# Nanobody variants against a putative glutathione S-transferase

The nanobody covered a surface of this putative glutathione S-transferase that was built mostly from loops. A glycine-rich loop offered exposed backbone next to an alanine and a phenylalanine. Another part of the site, where a helix ran into a short loop, presented tryptophan, arginine, leucine and proline, and residues near both ends of the target chain completed the patch. All structures and outcomes here were computed with a structural model, and none was verified by measurement.

Target sequence: MVSRGAERLLRAPGRSGTQAGTTTDEEGAVQIWGRGNSTNVRKVLWCAAELGLAYEHVNAGGAFGLVNEPAYRAMNPNGLVPCLKDGDLVLWESNVIVRYLARQYGQEPFAPKDAKAWAGADKWMDWASLSFGAPFRDVFWNLVRLPPEQRNMAEVARGTEQCARLMTLADAALAETPYLSGRDLGIGDIPLGCIAYGWFSMPIERPELPHLAAWYARLTERPAFQSAVMTPLT

Starting nanobody (VHH, 117 residues): EVQLVESGGGLVQPGRSLTLSCAASGFTLSYYGVGWYRQAPGKQRELVAAIDFGDTGYADSVKGRFTISRDNAKNSIYLQMNSLRPEDTALYYCAAVHPDENGPKYWGQGTQVTVSS

Here is the predicted structure of the unmutated complex.
Amino acid sequence: MVSRGAERLLRAPGRSGTQAGTTTDEEGAVQIWGRGNSTNVRKVLWCAAELGLAYEHVNAGGAFGLVNEPAYRAMNPNGLVPCLKDGDLVLWESNVIVRYLARQYGQEPFAPKDAKAWAGADKWMDWASLSFGAPFRDVFWNLVRLPPEQRNMAEVARGTEQCARLMTLADAALAETPYLSGRDLGIGDIPLGCIAYGWFSMPIERPELPHLAAWYARLTERPAFQSAVMTPLT
Amino acid sequence: EVQLVESGGGLVQPGRSLTLSCAASGFTLSYYGVGWYRQAPGKQRELVAAIDFGDTGYADSVKGRFTISRDNAKNSIYLQMNSLRPEDTALYYCAAVHPDENGPKYWGQGTQVTVSS
């Protein structure tokens, strides 16, 4: 989020405007570390916002630092973002954090109680993260993070083609249900939704995938997606 | 050659203002996260303010008094320091870092700020 930054030392201000049924903005508030322009951090922030969860967002990583300090490494030994603290629980891995938040604070339909319904949504989380990992990073890194003279456009072309094949699989599934999770938004939509923001925002050639496009359009209408995911692509 | 060069330091009285500048050469600063650090005598270097891709952050000790900004056309970043206090006395450094790196890749040489009557 622009101009709204603040954390313990360098915290983002004004992030606790949502209601969670059991937490307050000062006591027992969930704490989430990570610069908001990380795709993995976007997953956690979006999930928390969909749940109406009160949380403290602490900028970390990149220029905000913290991730190499001993206190941070005690929480997340990888020195990466996101990291979550909820009472005595400290947790890392963005998909694991989304699952935790959904189980602890979520309700149906977002967080199914039935194991088969959960598994049917949940498979899309790992699929998105594992399948898009390298090809999406190749495109994103070159087009967003690198200056023009350092870009490898062959990597961009290959990565775009690989992502297009994966997006075609998602489009076919979305021909059958309006969300990857089923009839309603759920945990299964969170990882791909964050990737899709990059996919539809980057200057790449995209195939016509009408069900994917309709799904993405539905996501862009959600206030939680707008606030947590649709921040400048940087 | 890649450089970050700070300027604008000096001796000021408590309560006054000072603007630090940092110019980058040999690379395009807009593709980096940026920050200002300071090191007081006998203390470790600490992050004071940062801009990372549209977000800003400040140390609690300077929040409300200091403002970090950047001007991409001039390949520069700035630190506006208002309501200066003696405890702000330090050597101030600018730094540049990629988001996925473990800390700053490039450092300036520093500019001294001394707040004293």
């Amino acid at each position: 989020m622009v101009s709204r930054g603040a954390e313990r030392l360098l915290r983002a201000p004004g992030r606790s405007g949502t209601q969670a049924g059991t937490t307050t903005d000062e006591e027992g508030a969930v704490q989430i570390w990570g610069r908001g322009n990380s795709t993995n951090v976007r997953k956690v922030l979006w999930c928390a916002a969909e749940l109406g969860l009160a949380y403290e967002h602490v900028n970390a990583g990149g220029a905000f630092g913290l991730v190499n300090e001993p206190a941070y490494r005690a929480m997340n030994p990888n020195g990466l973002v996101p990291c979550l603290k909820d009472g005595d629980l400290v947790l890392w891995e963005s998909n694991v954090i989304v699952r935790y938040l959904a189980r602890q604070y979520g309700q149906e339909p977002f967080a199914p109680k039935d194991a088969k319904a959960w598994a049917g949504a949940d498979k899309w989380m790992d699929w998105a993260s594992l399948s898009f990992g390298a090809p999406f990073r190749d495109v994103f890194w070159n087009l967003v993070r690198l200056p023009p003279e350092q870009r490898n456009m062959a990597e961009v072309a290959r990565g775009t083609e690989q992502c297009a094949r994966l997006m075609t699989l998602a489009d076919a599934a979305l021909a059958e249900t309006p969300y990857l999770s089923g009839r309603d938004l759920g945990i299964g939509d969170i990882p791909l939704g964050c990737i899709a923001y990059g996919w539809f925002s980057m200057p790449i050639e995209r195939p016509e995938l009408p069900h994917l496009a309709a799904w993405y359009a539905r996501l862009t209408e959600r206030p939680a997606f707008q606030s947590a995911v649709m921040t400048p692509l940087t | 050659e890649v450089q970050l060069v700070e300027s604008g330091g000096g001796l000021v009285q408590p309560g006054r203002s000072l603007t630090l500048s940092c110019a980058a050469s040999g690379f395009t600063l807009s593709y980096y996260g940026v920050g200002w650090y300071r090191q007081a005598p006998g203390k470790q270097r600490e992050l004071v303010a940062a801009i990372d891709f549209g977000d800003t952050g400040y140390a609690d000790s300077v929040k409300g008094r200091f403002t970090i900004s950047r001007d991409n056309a001039k390949n520069s970043i700035y630190l506006q320091m208002n309501s200066l206090r003696p405890e702000d006395t330090a050597l101030y450094y600018c730094a540049a870092v990629h988001p996925d790196e473990n800390g700053p890749k490039y450092w300036g040489q520093g500019t001294q700020v001394t707040v004293s009557s």

Numbering is sequential along each chain and follows no antibody scheme. Each mutant was made from, and compared with, the best design up to that point, called the parent.

## Y31I

Modeling suggested that, with Y31I in CDR1, the binder lost affinity for the target. The tyrosine had rested against target L146, P147 and P148, whereas the isoleucine mutant could not be placed reliably. A flat aromatic ring makes a good partner for proline, and a shorter, branched side chain probably could not cover the same surface. The starting design remained the parent.

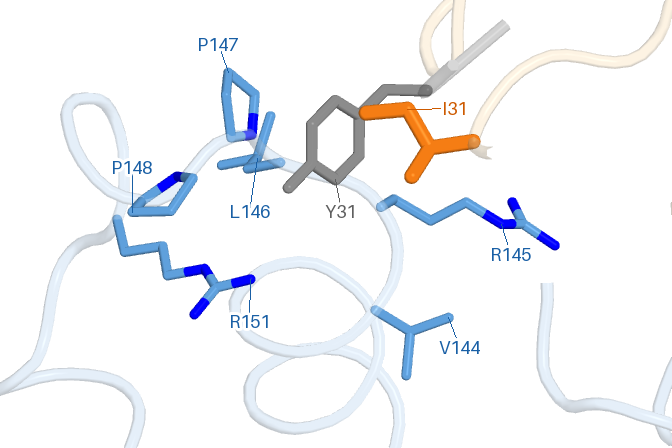
Y31I beside target L146, P147 and P148, with the old side chain in gray, the new one in orange and target residues in blue. Each close-up shows one of several predicted models, with close polar atoms joined by dashes; the text counts only contacts that most of the models share.

## D52E

The D52E variant, edited in CDR2, was predicted to be a better binder than the parent. The aspartate had hydrogen-bonded to the backbone of target A63 and lain against A63 and F64. Glutamate kept the hydrogen bond and the F64 contact. Elsewhere, binder H98 gained contact with target W141, while binder Y31 lost target P148. The extra methylene may have let the carboxylate hold the same backbone while the nanobody settled a little differently. D52E was carried forward.

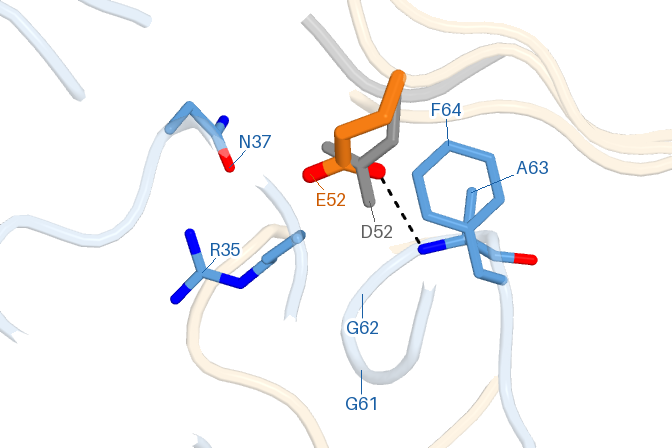
D52E with target R35, N37, G62, A63 and F64.

## V34A/G57R

When V34A in CDR1 and G57R in CDR2 were introduced together, the computed verdict for binding was severe impairment. In the parent, V34 had only grazed target A63, and G57 had only grazed target F64. The mutant gave no dependable complex. An arginine may have been hard to fit where there had been no side chain, or trimming a valine that normally faces the nanobody core may have unsettled the loops. The two effects could not be separated, and neither edit was kept.

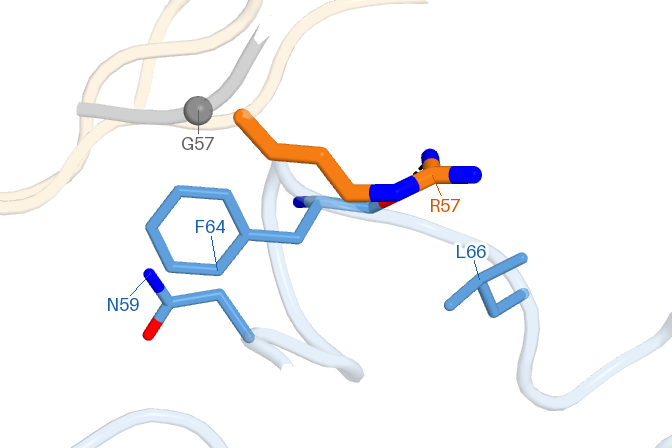
G57R near target N59, F64 and L66.

## Y31I/N102S

With Y31I joined by N102S in CDR3, modeling indicated a large loss of affinity. Binder Y31 had been lying on target R145, L146 and P147, and the backbone of binder N102 had hydrogen-bonded to target N68. No convincing bound arrangement emerged for the mutant. The loss exceeded that from Y31I alone, hinting that the serine added a cost, although the two mutants had different parents. The pair was dropped.

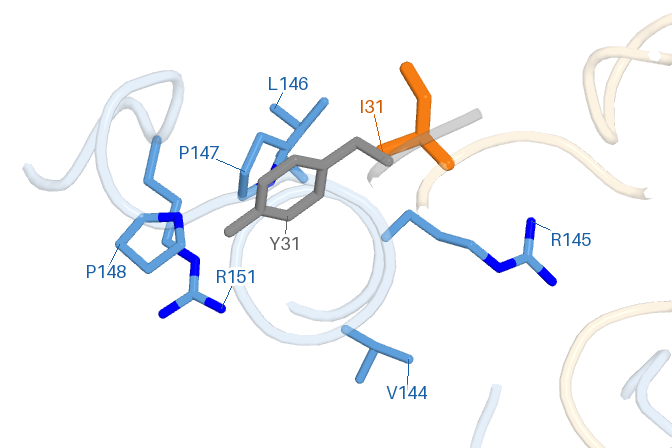
Y31I alongside target R145, L146 and P147.

## H98E/G103E

The H98E/G103E variant, with both edits in CDR3, came out as a better predicted binder than the parent. H98 had touched target W141 and hydrogen-bonded to the backbone of R145, while E98 made no lasting contact. Position 103 went the other way, from a glycine with no stable partner to a glutamate hydrogen-bonded to target N68.

Binder P99 also gained contact with target W141, and binder N102 gained a hydrogen bond to the backbone of target G62. This looked like a reseating of CDR3, for which neither edit could be credited alone. Both went into the new parent.

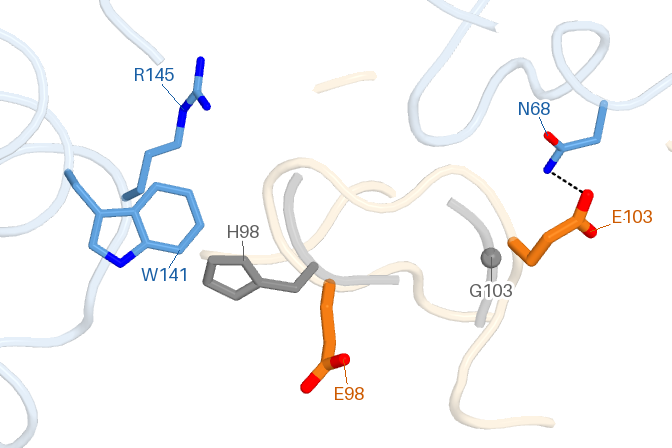
H98E and G103E with target N68, W141 and R145.

## Y31L/N102S

On introducing Y31L/N102S, the prediction was for much weaker binding. In the parent, Y31 had covered target L146 and P147, while N102 had hydrogen-bonded to the target G62 backbone and leaned on V67. The model could not position the mutant with confidence. Leucine lacks the flat face of tyrosine, and serine has less reach than asparagine, so both CDR1 and CDR3 may have lost their hold. The parent was unchanged.

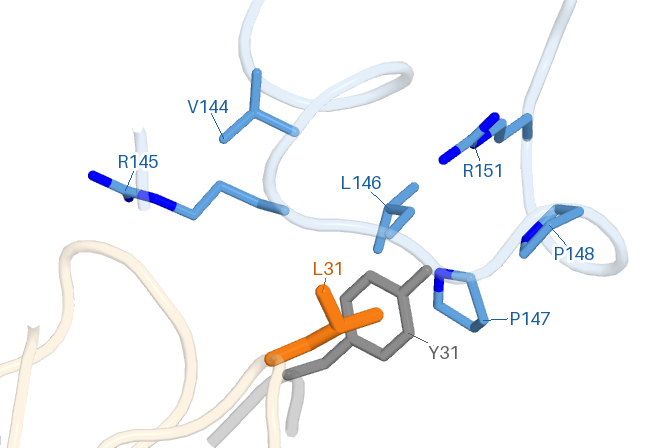
Y31L next to target L146, P147 and P148.

## Y31T

Modeling suggested that Y31T cost the binder affinity. Where the ring had sat on target L146 and P147, threonine merely brushed R145 and P147. A salt bridge appeared between binder D100 and target R137, but apparently did not make up for the lost nonpolar contact. Tyrosine stayed.

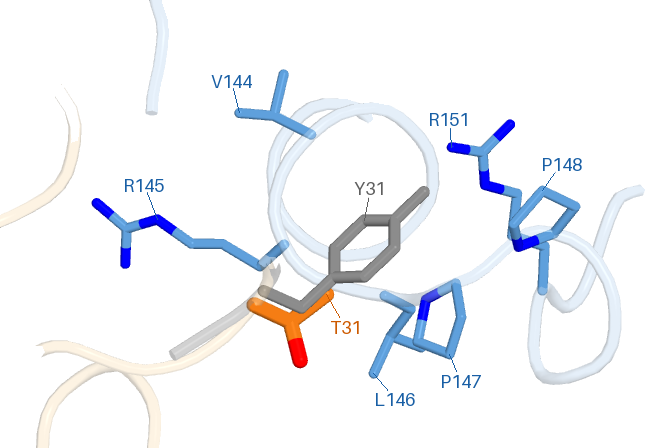
Y31T with target R145, L146 and P147.

## G57Y

The G57Y variant was predicted to be a far worse binder than the parent. The glycine had lain at the edge of contact with target L10, R11, N59 and F64, and with tyrosine there the model found no trustworthy placement. Those light contacts probably marked a space too tight for a large side chain, a reading that also fitted V34A/G57R. Glycine was retained.

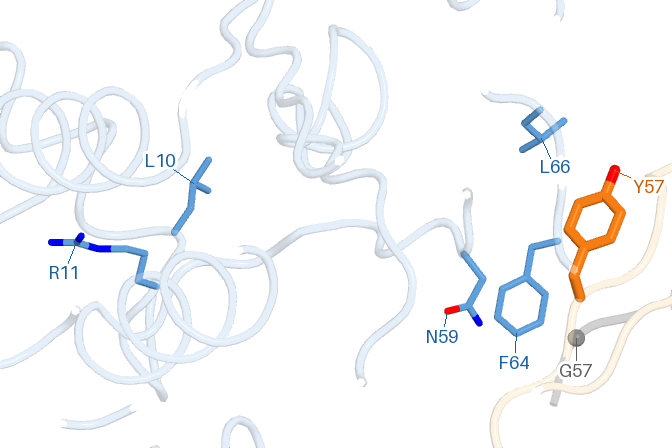
G57Y among target L10, R11, N59 and F64.

## F53G

When F53G was introduced in CDR2, the computed verdict was a large improvement in binding. The phenylalanine had pressed against T234, the target's C-terminal residue, whereas glycine made only glancing contact with target N37 and T234. These contacts alone did not explain the gain. The ring may have been propping CDR2 away from the target, or glycine may have allowed a more favorable backbone turn. This mutant became the parent.

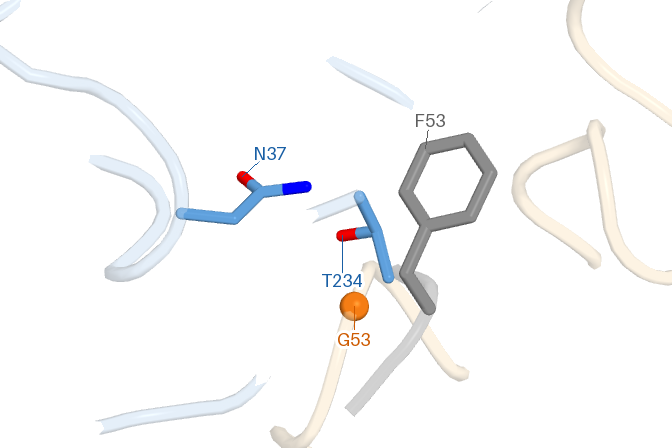
F53G beside target N37 and T234.

## G54F

Modeling suggested that, with G54F, the binder retained about the same affinity. The glycine had scarcely reached target P232, and the new ring lay against both P232 and T234. As at position 53, putting a phenylalanine against the target's C-terminal tail brought no evident advantage, although here it was tolerated. The edit was not carried forward.

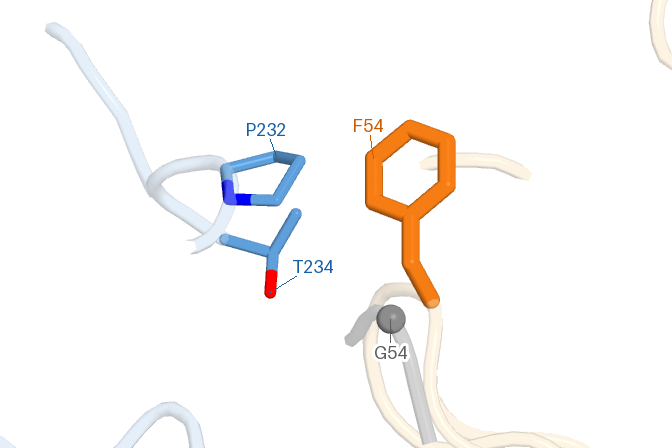
G54F with target P232 and T234.

## Y31K

The Y31K variant was a poorer binder than the parent in the model. Lysine traded the ring's contacts with target L146 and P147 for a hydrogen bond to the backbone of V144, and it brought a positive charge close to target R151. Repulsion may have contributed, but loss of the aromatic ring was what every substitution at this position shared. The parent kept Y31.

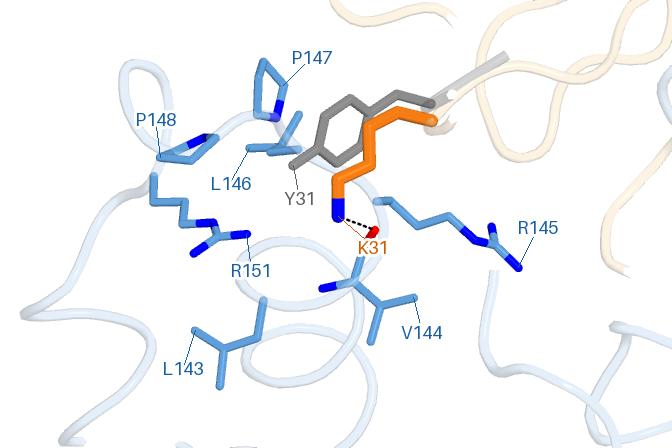
Y31K near target V144, L146, P147 and R151.

## E103S

With E103S introduced, the predicted verdict for binding was essentially no change. The glutamate's hydrogen bond to target N68 disappeared, and serine only skimmed target G62. That bond therefore seemed dispensable, perhaps because water could satisfy the same groups, and it was unlikely to be the whole explanation for the H98E/G103E gain. E103 remained in the parent.

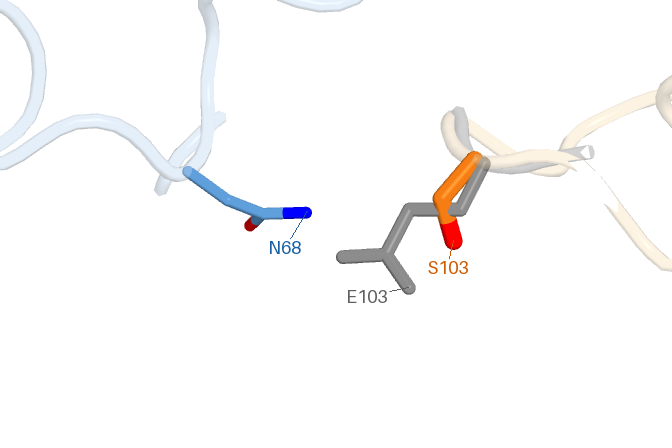
E103S beside target N68.

## A50V

Modeling indicated that the binder lost affinity upon A50V in CDR2. Valine touched target A63 and F64 just as alanine had, but binder framework residue L47 lost its contact with F64. The added methyl groups probably acted as a wedge in a nonpolar cluster that was already snug. Alanine was kept.

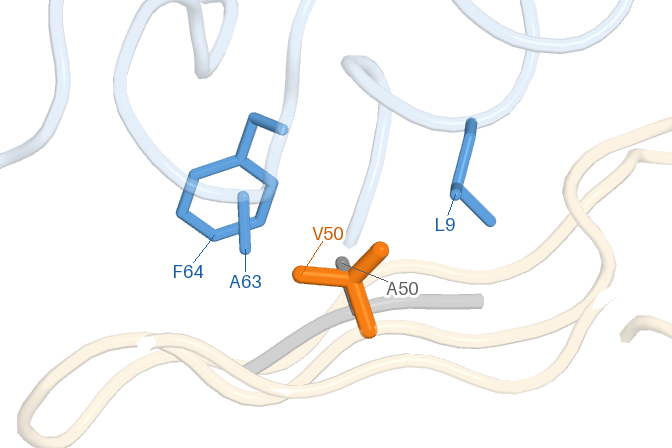
A50V with target L9, A63 and F64.

## N102L

The N102L variant was computed to be a much worse binder than the parent. Leucine lay against target V67 and N68, but its side chain could not replace the asparagine's hydrogen bond to the G62 backbone. The losses spread: binder E52 left target R35, binder V97 left target G62, and binder E103 lost its hydrogen bond to target N68. The asparagine probably held CDR3 in register, a view consistent with both N102S double mutants. The edit was not adopted.

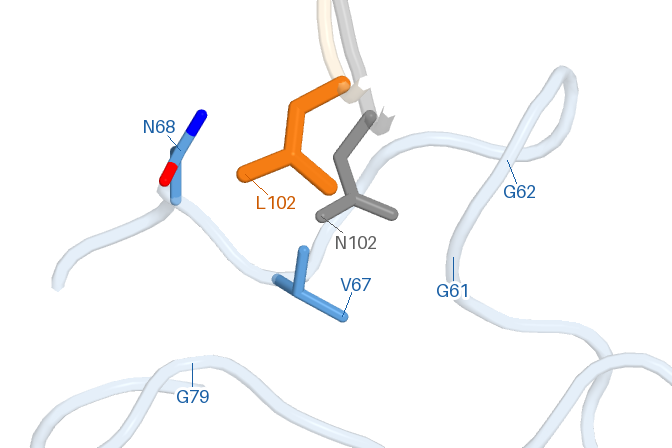
N102L among target G62, V67 and N68.

## The best design and what the target wants

The best design carried D52E/F53G/H98E/G103E. It was predicted to bind far better than the start, and its interface was modelled with confidence.

Final sequence: EVQLVESGGGLVQPGRSLTLSCAASGFTLSYYGVGWYRQAPGKQRELVAAIEGGDTGYADSVKGRFTISRDNAKNSIYLQMNSLRPEDTALYYCAAVEPDENEPKYWGQGTQVTVSS

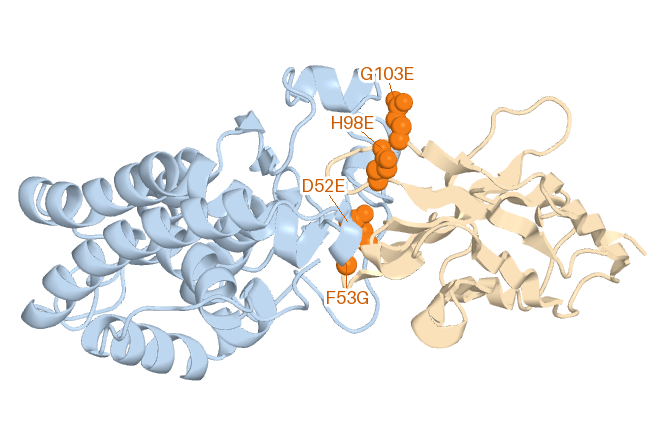
The whole final complex, with the target in pale blue, the binder in pale orange and the side chains that differ from the start as orange spheres.

The predictions favored a close fit around the target's glycine-rich loop. Binder L47, A50, E52 and D55 gathered around target F64, and binder V97 lay on G62 and A63. Position 50 did better with alanine than with valine. The loop's exposed backbone suited polar side chains of sufficient reach: glutamate at binder position 52, bonding to target A63 and also N37, and asparagine at 102, bonding to target G62. Binder D55 and T56 added hydrogen bonds to target G36 and N59, respectively.

At the helical part of the site, the model preferred tyrosine at binder position 31, against target L146 and P147, to every replacement tried. Binder P99 and D100 rested on target W141, and D100 formed salt bridges with target R35 and R145, although neither binder position was varied. Glutamates at 98 and 103 were favored as a pair, with serine serving about equally well at 103.

In CDR2, the predictions favored glycine at 53 and 57, while 54 accepted either glycine or phenylalanine. They argued against adding bulk at 50, 53 or 57, removing the ring at 31, or exchanging the hydrogen bond at 102 for nonpolar contact.